Mutating a minibinder against a DUF3572 family protein

The target is a DUF3572 family protein from Pseudomonadota.

Target sequence: MAEKPGRTSAEVAEIVAIRALAFLAGDPERLGQFLSESGIGPQTLRTAATDPRFLAGVLDFIVRDDATVKAFSDFSQFPPPTIAAACEALGGNVHG

Starting binder: SLKEYIQVLIELHIIILEMFQEAMRRTPGDPEAQRMLRFLLELFKPAMRKFARFFQRLPGVSEEEKELIKEFVRLQRKVERAN

Computed backbone of the complex, before any changes:
Amino acid sequence: MAEKPGRTSAEVAEIVAIRALAFLAGDPERLGQFLSESGIGPQTLRTAATDPRFLAGVLDFIVRDDATVKAFSDFSQFPPPTIAAACEALGGNVHG
Amino acid sequence: SLKEYIQVLIELHIIILEMFQEAMRRTPGDPEAQRMLRFLLELFKPAMRKFARFFQRLPGVSEEEKELIKEFVRLQRKVERAN
Repeated sequence: MAEKPGRTSAEVAEIVAIRALAFLAGDPERLGQFLSESGIGPQTLRTAATDPRFLAGVLDFIVRDDATVKAFSDFSQFPPPTIAAACEALGGNVHG
Repeated sequence: SLKEYIQVLIELHIIILEMFQEAMRRTPGDPEAQRMLRFLLELFKPAMRKFARFFQRLPGVSEEEKELIKEFVRLQRKVERAN
């Protein structure tokens, strides 16, 4: 309880989001859906990945669907509330 | 298209590895972050091995696809040695 905040929730959220991207990389169907919705193809992926909003978009995609949240939680061992908090911290829209 | 999908998948794995390496460089004094990033790399190793084997068995791949697959296998070997 007396632990000093030496790390922001945004830094933790970035780690969660990178793990989420790895989850999508191992899930072809969900990856395809994410890329299609985002308008990202092979020629634009690296440019999109340098945008600071990219990782927020990954988490936003995951949290929109309860089945996807469950699958990512099982993959990552992050509980669903942690995943939702990471999405909020990166400024993603959880619910539109 | 399948070719575009394979290209995106290979490039995405390269980008993810670069993101992990950069995040590790930015957090040298944060052992919890370092531990979590290493754990992610360990989960990533079996997935990369599976894709490397799958790609190497594909028939009829173009020369461009062969070069991408070689780069992916090289990265997979680098990840296996890291940690």

Every structure and binding outcome here is a prediction from a modeled interface, not a measurement.

Round 1 tested the binder mutation L40W. Relative to the starting design, predicted affinity was neither raised nor lowered. Leucine had rested against target R19, and the larger tryptophan also reached S76. Elsewhere, binder H13 and F44 lost their contacts, perhaps offsetting that addition. The starting design remained the current lead.

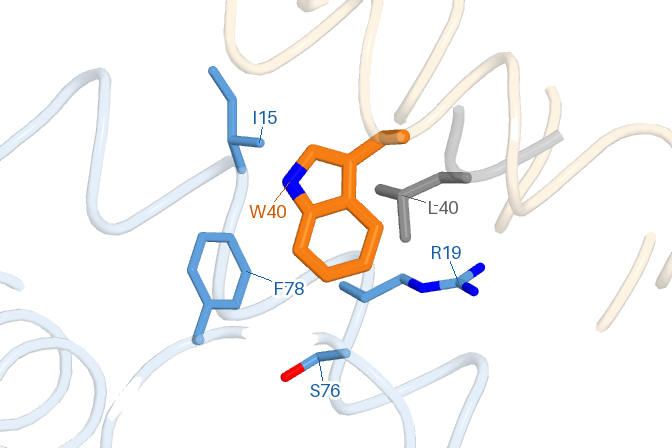
L40W near target I15, R19, S76 and F78, with the old side chain in gray, the new one in orange and target residues in blue. Dashes in these pictures mark polar contacts in a single prediction; the text counts only contacts that most of the models share.

Following M19L in round 2, the binder was predicted to bind about as strongly as before, and the mutation was not kept. Methionine had touched target I18, L21, A49, F54 and L55, whereas the shorter leucine reached only I18. The contacts do not explain why this cost so little.

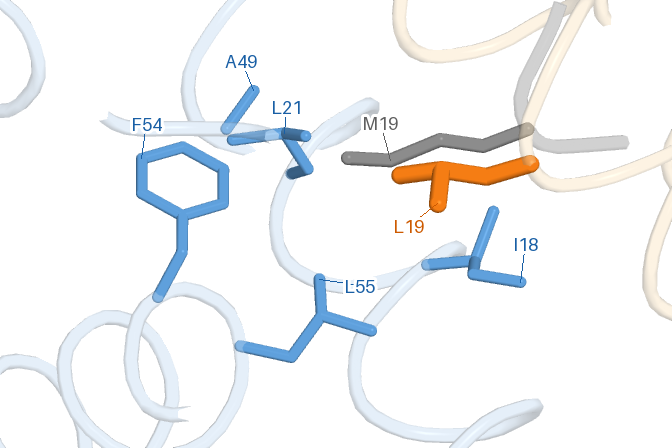
M19L beside target I18, L21, A49, F54 and L55.

For L12G with R26K in round 3, predicted binding was down. Binder L12 had sat among target L21, A25, L31 and L45, while binder R26 formed a salt bridge with target E14. The variant could not be placed reliably and was dropped. Glycine removes the nonpolar side chain and tends to destabilize helices, making it a likelier cause than lysine, which keeps the charge.

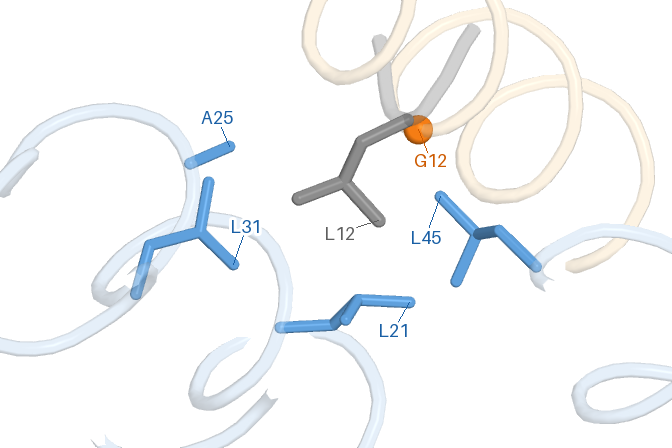
L12G with target L21, A25, L31 and L45.

After L12G and E32F in round 4, the binder was expected to hold the target more loosely than the current lead did. Binder E32 had no consistent partner to lose, and the new complex was again uncertain. The recurrence pointed toward L12G, although it was never tested alone. Neither mutation was retained.

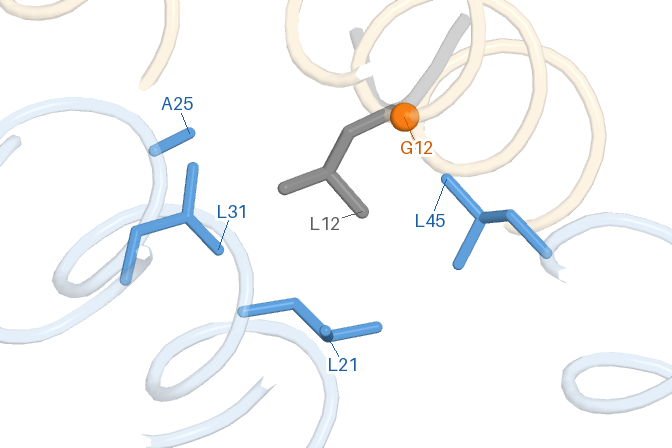
L12G amid target L21, A25, L31 and L45.

Round 5 paired I15Q with R26H. Modeled affinity was lowered, and both were discarded. Binder I15 had lain against target L45, R46 and A49. No dependable structure emerged, but polar glutamine may suit that patch poorly, and mostly neutral histidine would be a weak substitute in the salt bridge to target E14.

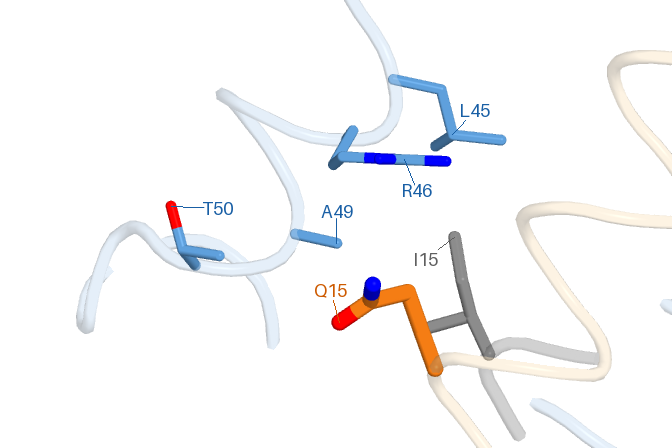
I15Q near target L45, R46, A49 and T50.

Following V8I and M19P in round 6, the binder was predicted to bind more weakly, so the current lead stood. Binder V8 had touched target G41 and P42, and binder M19 the nonpolar patch around target I18. The new contacts could not be assigned with confidence. Since leucine had been tolerated at position 19, proline plausibly did harm by disrupting the first helix, though V8I may have contributed.

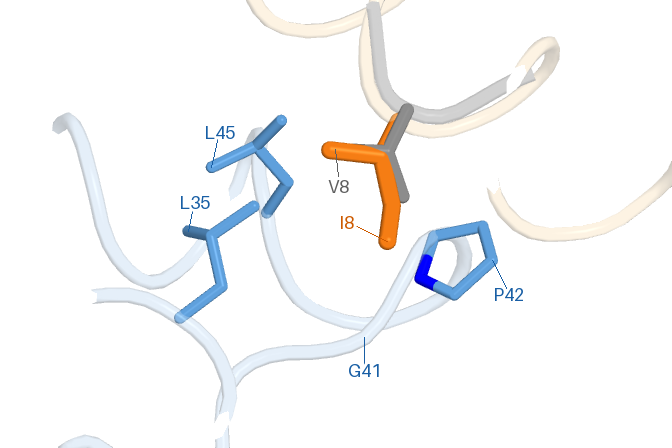
V8I beside target L35, G41, P42 and L45.

The prediction for L40W with F51N in round 7 was flat, and neither was kept. Tryptophan extended beyond target R19 to S76 and F78, while asparagine gave up the contact of binder F51 with target G26. Because L40W alone had also been neutral, the phenylalanine appeared dispensable.

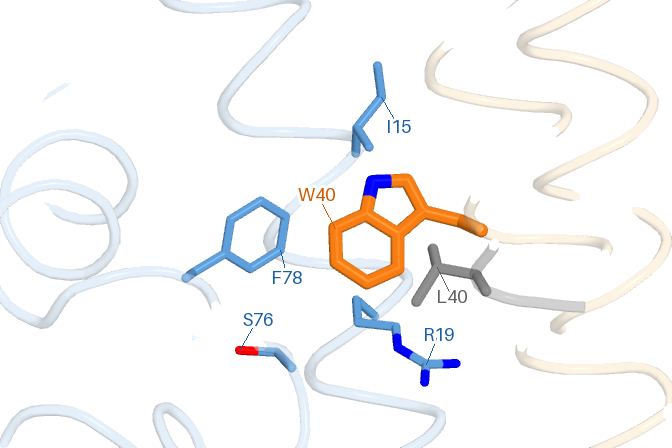
L40W with target I15, R19, S76 and F78.

After L12I and F51Q in round 8, the binder was expected to grip the target more tightly than the current lead did. Isoleucine met the same target residues as leucine: L21, A25, L31 and L45. Glutamine left target G26 and only grazed A25. A subtly different fit or a more polar edge may have helped, but the contacts do not settle the cause. Both mutations were carried forward.

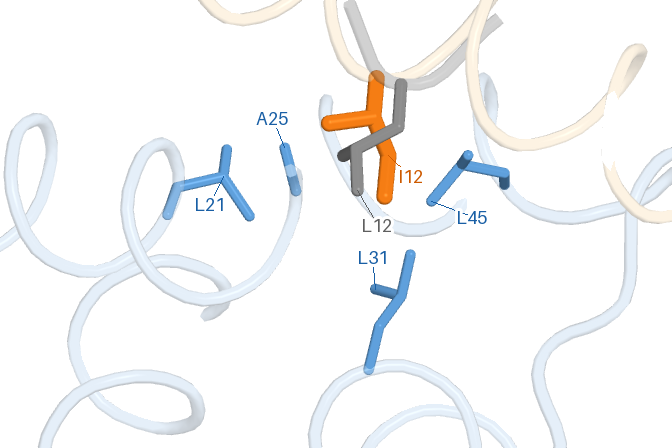
L12I among target L21, A25, L31 and L45.

Round 9 introduced L40T. Predicted affinity was raised by a large margin, and this variant became the current lead. Like leucine, threonine leaned on target R19, but it also formed a hydrogen bond to it. The backbone of binder M36 gained a hydrogen bond to the same arginine, and binder M36 and F39 picked up target F78 and Q77, respectively.

A small polar side chain probably let the second helix engage the arginine's polar end in a way that leucine and tryptophan had not. This apparently outweighed the contacts lost by binder V8, I12 and F20 on the first helix.

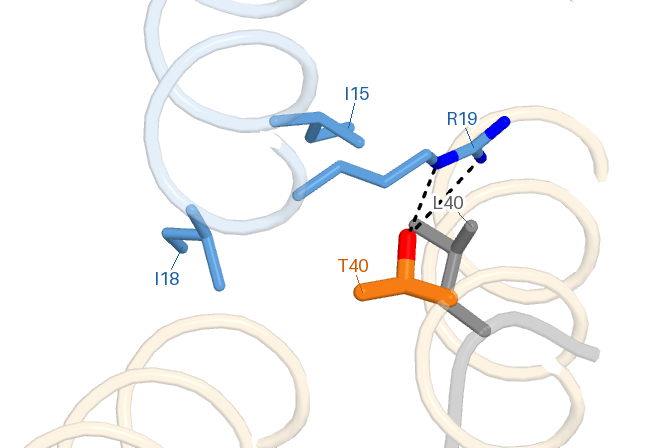
L40T beside target I15, I18 and R19.

Following E11Q and I15H in round 10, the binder was predicted to bind more weakly, and both were rejected. Binder E11 had only brushed target L45 and R46, whereas glutamine settled against L45 and hydrogen-bonded to the backbone of P42. Histidine at binder position 15, however, kept target A49 while losing L45 and R46. The salt bridge from binder E18 to target R46 also vanished. Together with round 5, this suggested that position 15 prefers a nonpolar side chain, though neither round isolated it.

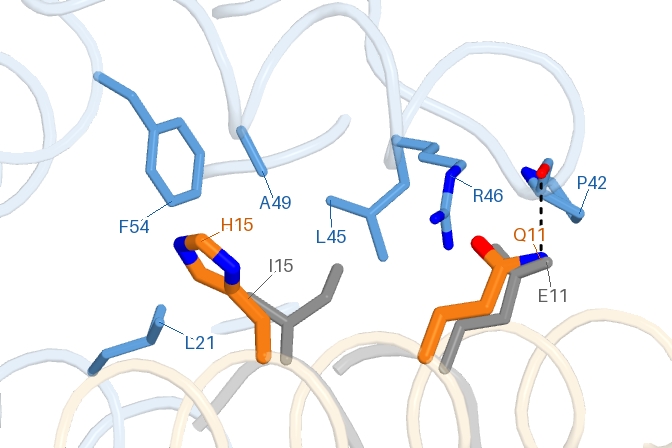
I15H and E11Q near target P42, L45, R46 and A49.

For E4D with M36L in round 11, computed binding was flat. Aspartate made fuller contact with target P42 than glutamate had. Leucine preserved methionine's contacts with target I15 and F78 and added V12. The hydrogen bond to target R19 survived, as a bond made by the backbone often can when the side chain changes. The current lead was unchanged.

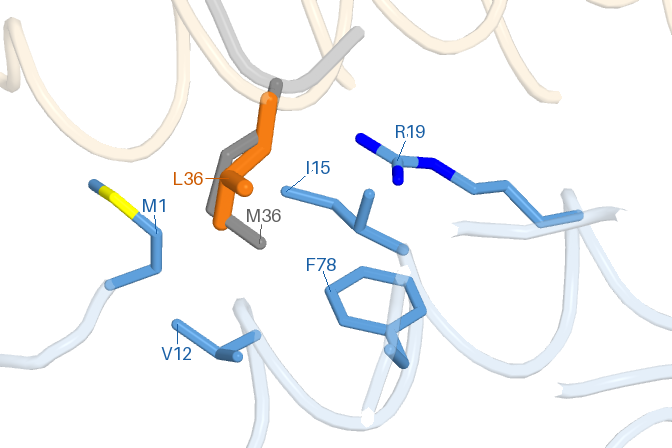
M36L with target V12, I15, R19 and F78.

After I16L in round 12, the binder was expected to hold on about as tightly as the current lead, which stayed in place. Both isomers covered target L21 and A22, so either shape seemed adequate. Added contacts from binder V8, I12 and T40 brought no clear benefit.

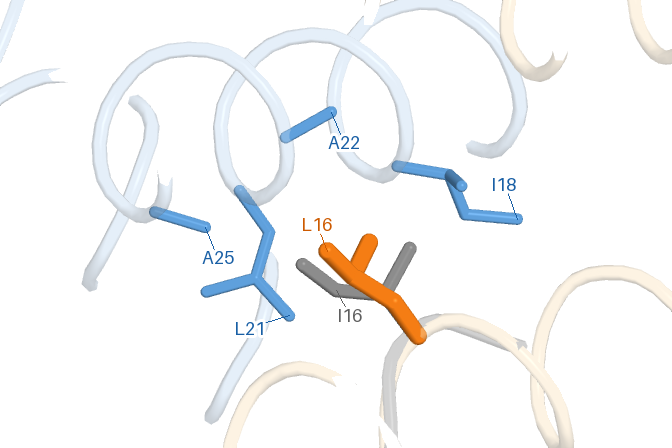
I16L beside target I18, L21, A22 and A25.

Round 13 tested A33E. Modeled affinity was neither raised nor lowered, and alanine was retained. Glutamate lay against target I15, which alanine had only skimmed, but it also brought a negative charge close to target E11. Better packing and repulsion may have canceled out.

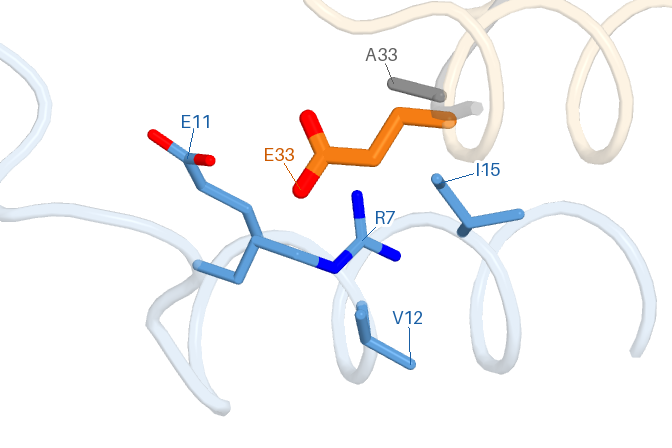
A33E near target R7, E11, V12 and I15.

Following E4T in round 14, the binder was predicted to bind about as strongly as before. Threonine turned a glancing contact with target P42 into a closer one, and binder Q51 gained a hydrogen bond to the backbone of target A25. These additions were evidently not enough, and the mutation was set aside.

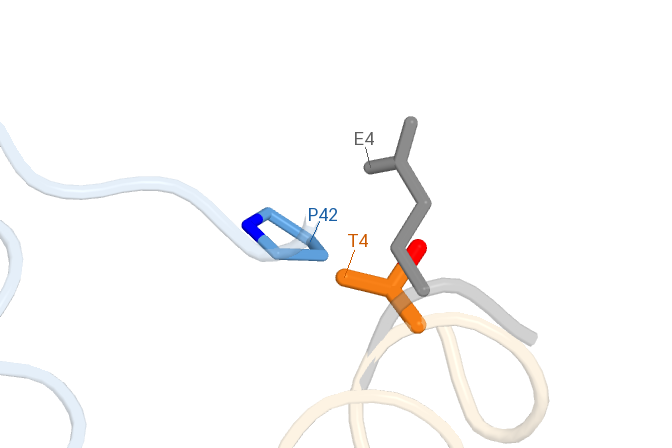
E4T next to target P42.

The prediction for I12L with M19K in round 15 was flat, so neither was adopted. Returning to leucine shifted binder position 12 from target L21 and L45 to A25 and L31. Lysine kept methionine's contacts with target I18 and L55, lost F54 and hydrogen-bonded to the backbone of A49. Its long carbon chain may have stood in for methionine while its charged tip found a polar partner.

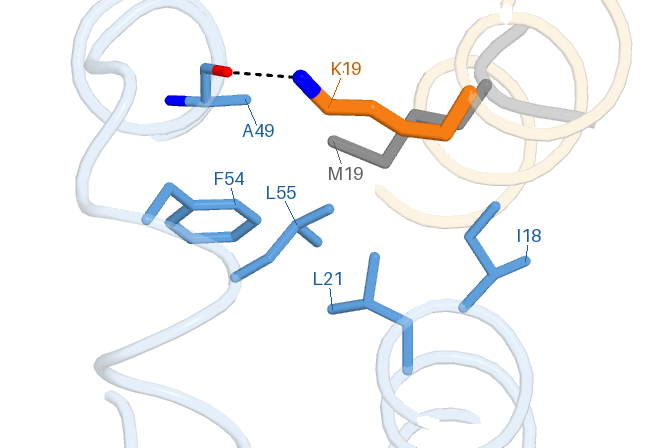
M19K among target I18, L21, A49, F54 and L55.

After Y5F and E11W in round 16, the binder's expected hold was about as tight as the current lead's, and both were left behind. Phenylalanine met target P28 as tyrosine had, suggesting that the hydroxyl mattered little. Tryptophan lay against target R46, but binder I15 and E18 lost their interactions with that arginine, so the ring may simply have replaced existing partners.

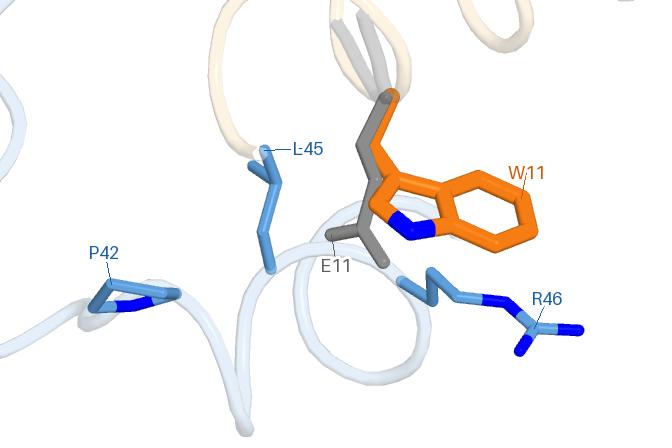
E11W with target P42, L45 and R46.

Round 17 combined E4L with I14Q. Predicted affinity was raised, and both were kept. Leucine rested on target P42, which glutamate had hardly reached, while binder position 14 stayed at the fringe of target R46. Binder Q51 gained a hydrogen bond to the backbone of target A25.

That bond and the P42 contact had also appeared with E4T without a gain, so their presence alone does not explain the result. Leucine may match the nonpolar proline ring better than aspartate or threonine, or glutamine may suit the interface edge. The two effects were not separated.

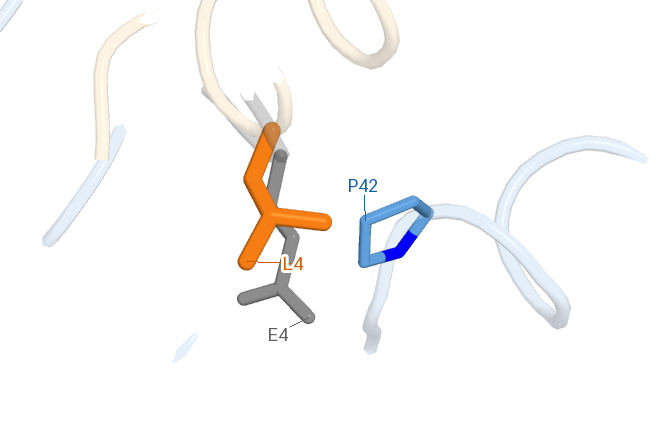
E4L next to target P42.

The round 17 variant was the best overall. It carried E4L, L12I, I14Q, L40T and F51Q, had a confidently modeled interface, and was predicted to bind far better than the starting design.

Final binder: SLKLYIQVLIEIHQIILEMFQEAMRRTPGDPEAQRMLRFTLELFKPAMRKQARFFQRLPGVSEEEKELIKEFVRLQRKVERAN

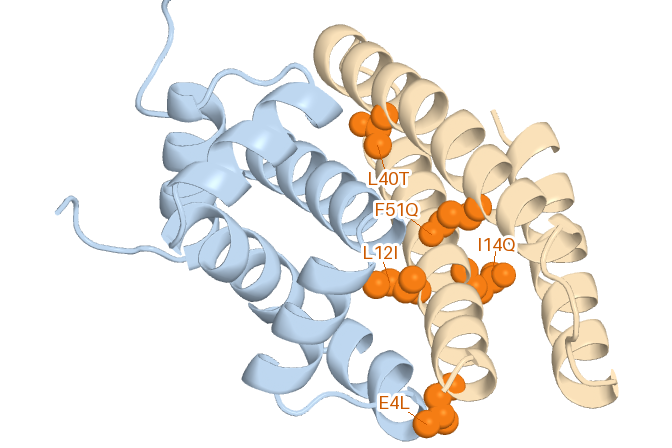
The final complex, with the target in pale blue, the binder in pale orange and side chains that differ from the start as orange spheres.

Against this target, the predictions favored a nonpolar stripe along the binder's first helix: positions 4 and 8 against target P42, an aromatic ring at 5 against P28, and aliphatic side chains at 12, 15 and 16 over the surface around target L21, A22, L45 and A49. Binder position 19, facing target I18, accepted methionine, leucine or, alongside I12L, lysine. Salt bridges flanked the stripe, from binder E11 and E18 to target R46 and from binder R26 to target E14, although their individual worth was not established.

On the second helix, the clearest predicted preference was for a small hydrogen-bonding residue, threonine, at position 40 facing target R19. Methionine or leucine served at 36, and polar glutamine fitted at 51. Extra bulk at 11 or 40 brought no evident gain. The predictions disfavored variants with glycine at 12, proline at 19, or glutamine or histidine at 15, each tested only alongside another mutation, which suggests keeping the first helix regular and its contact face largely nonpolar.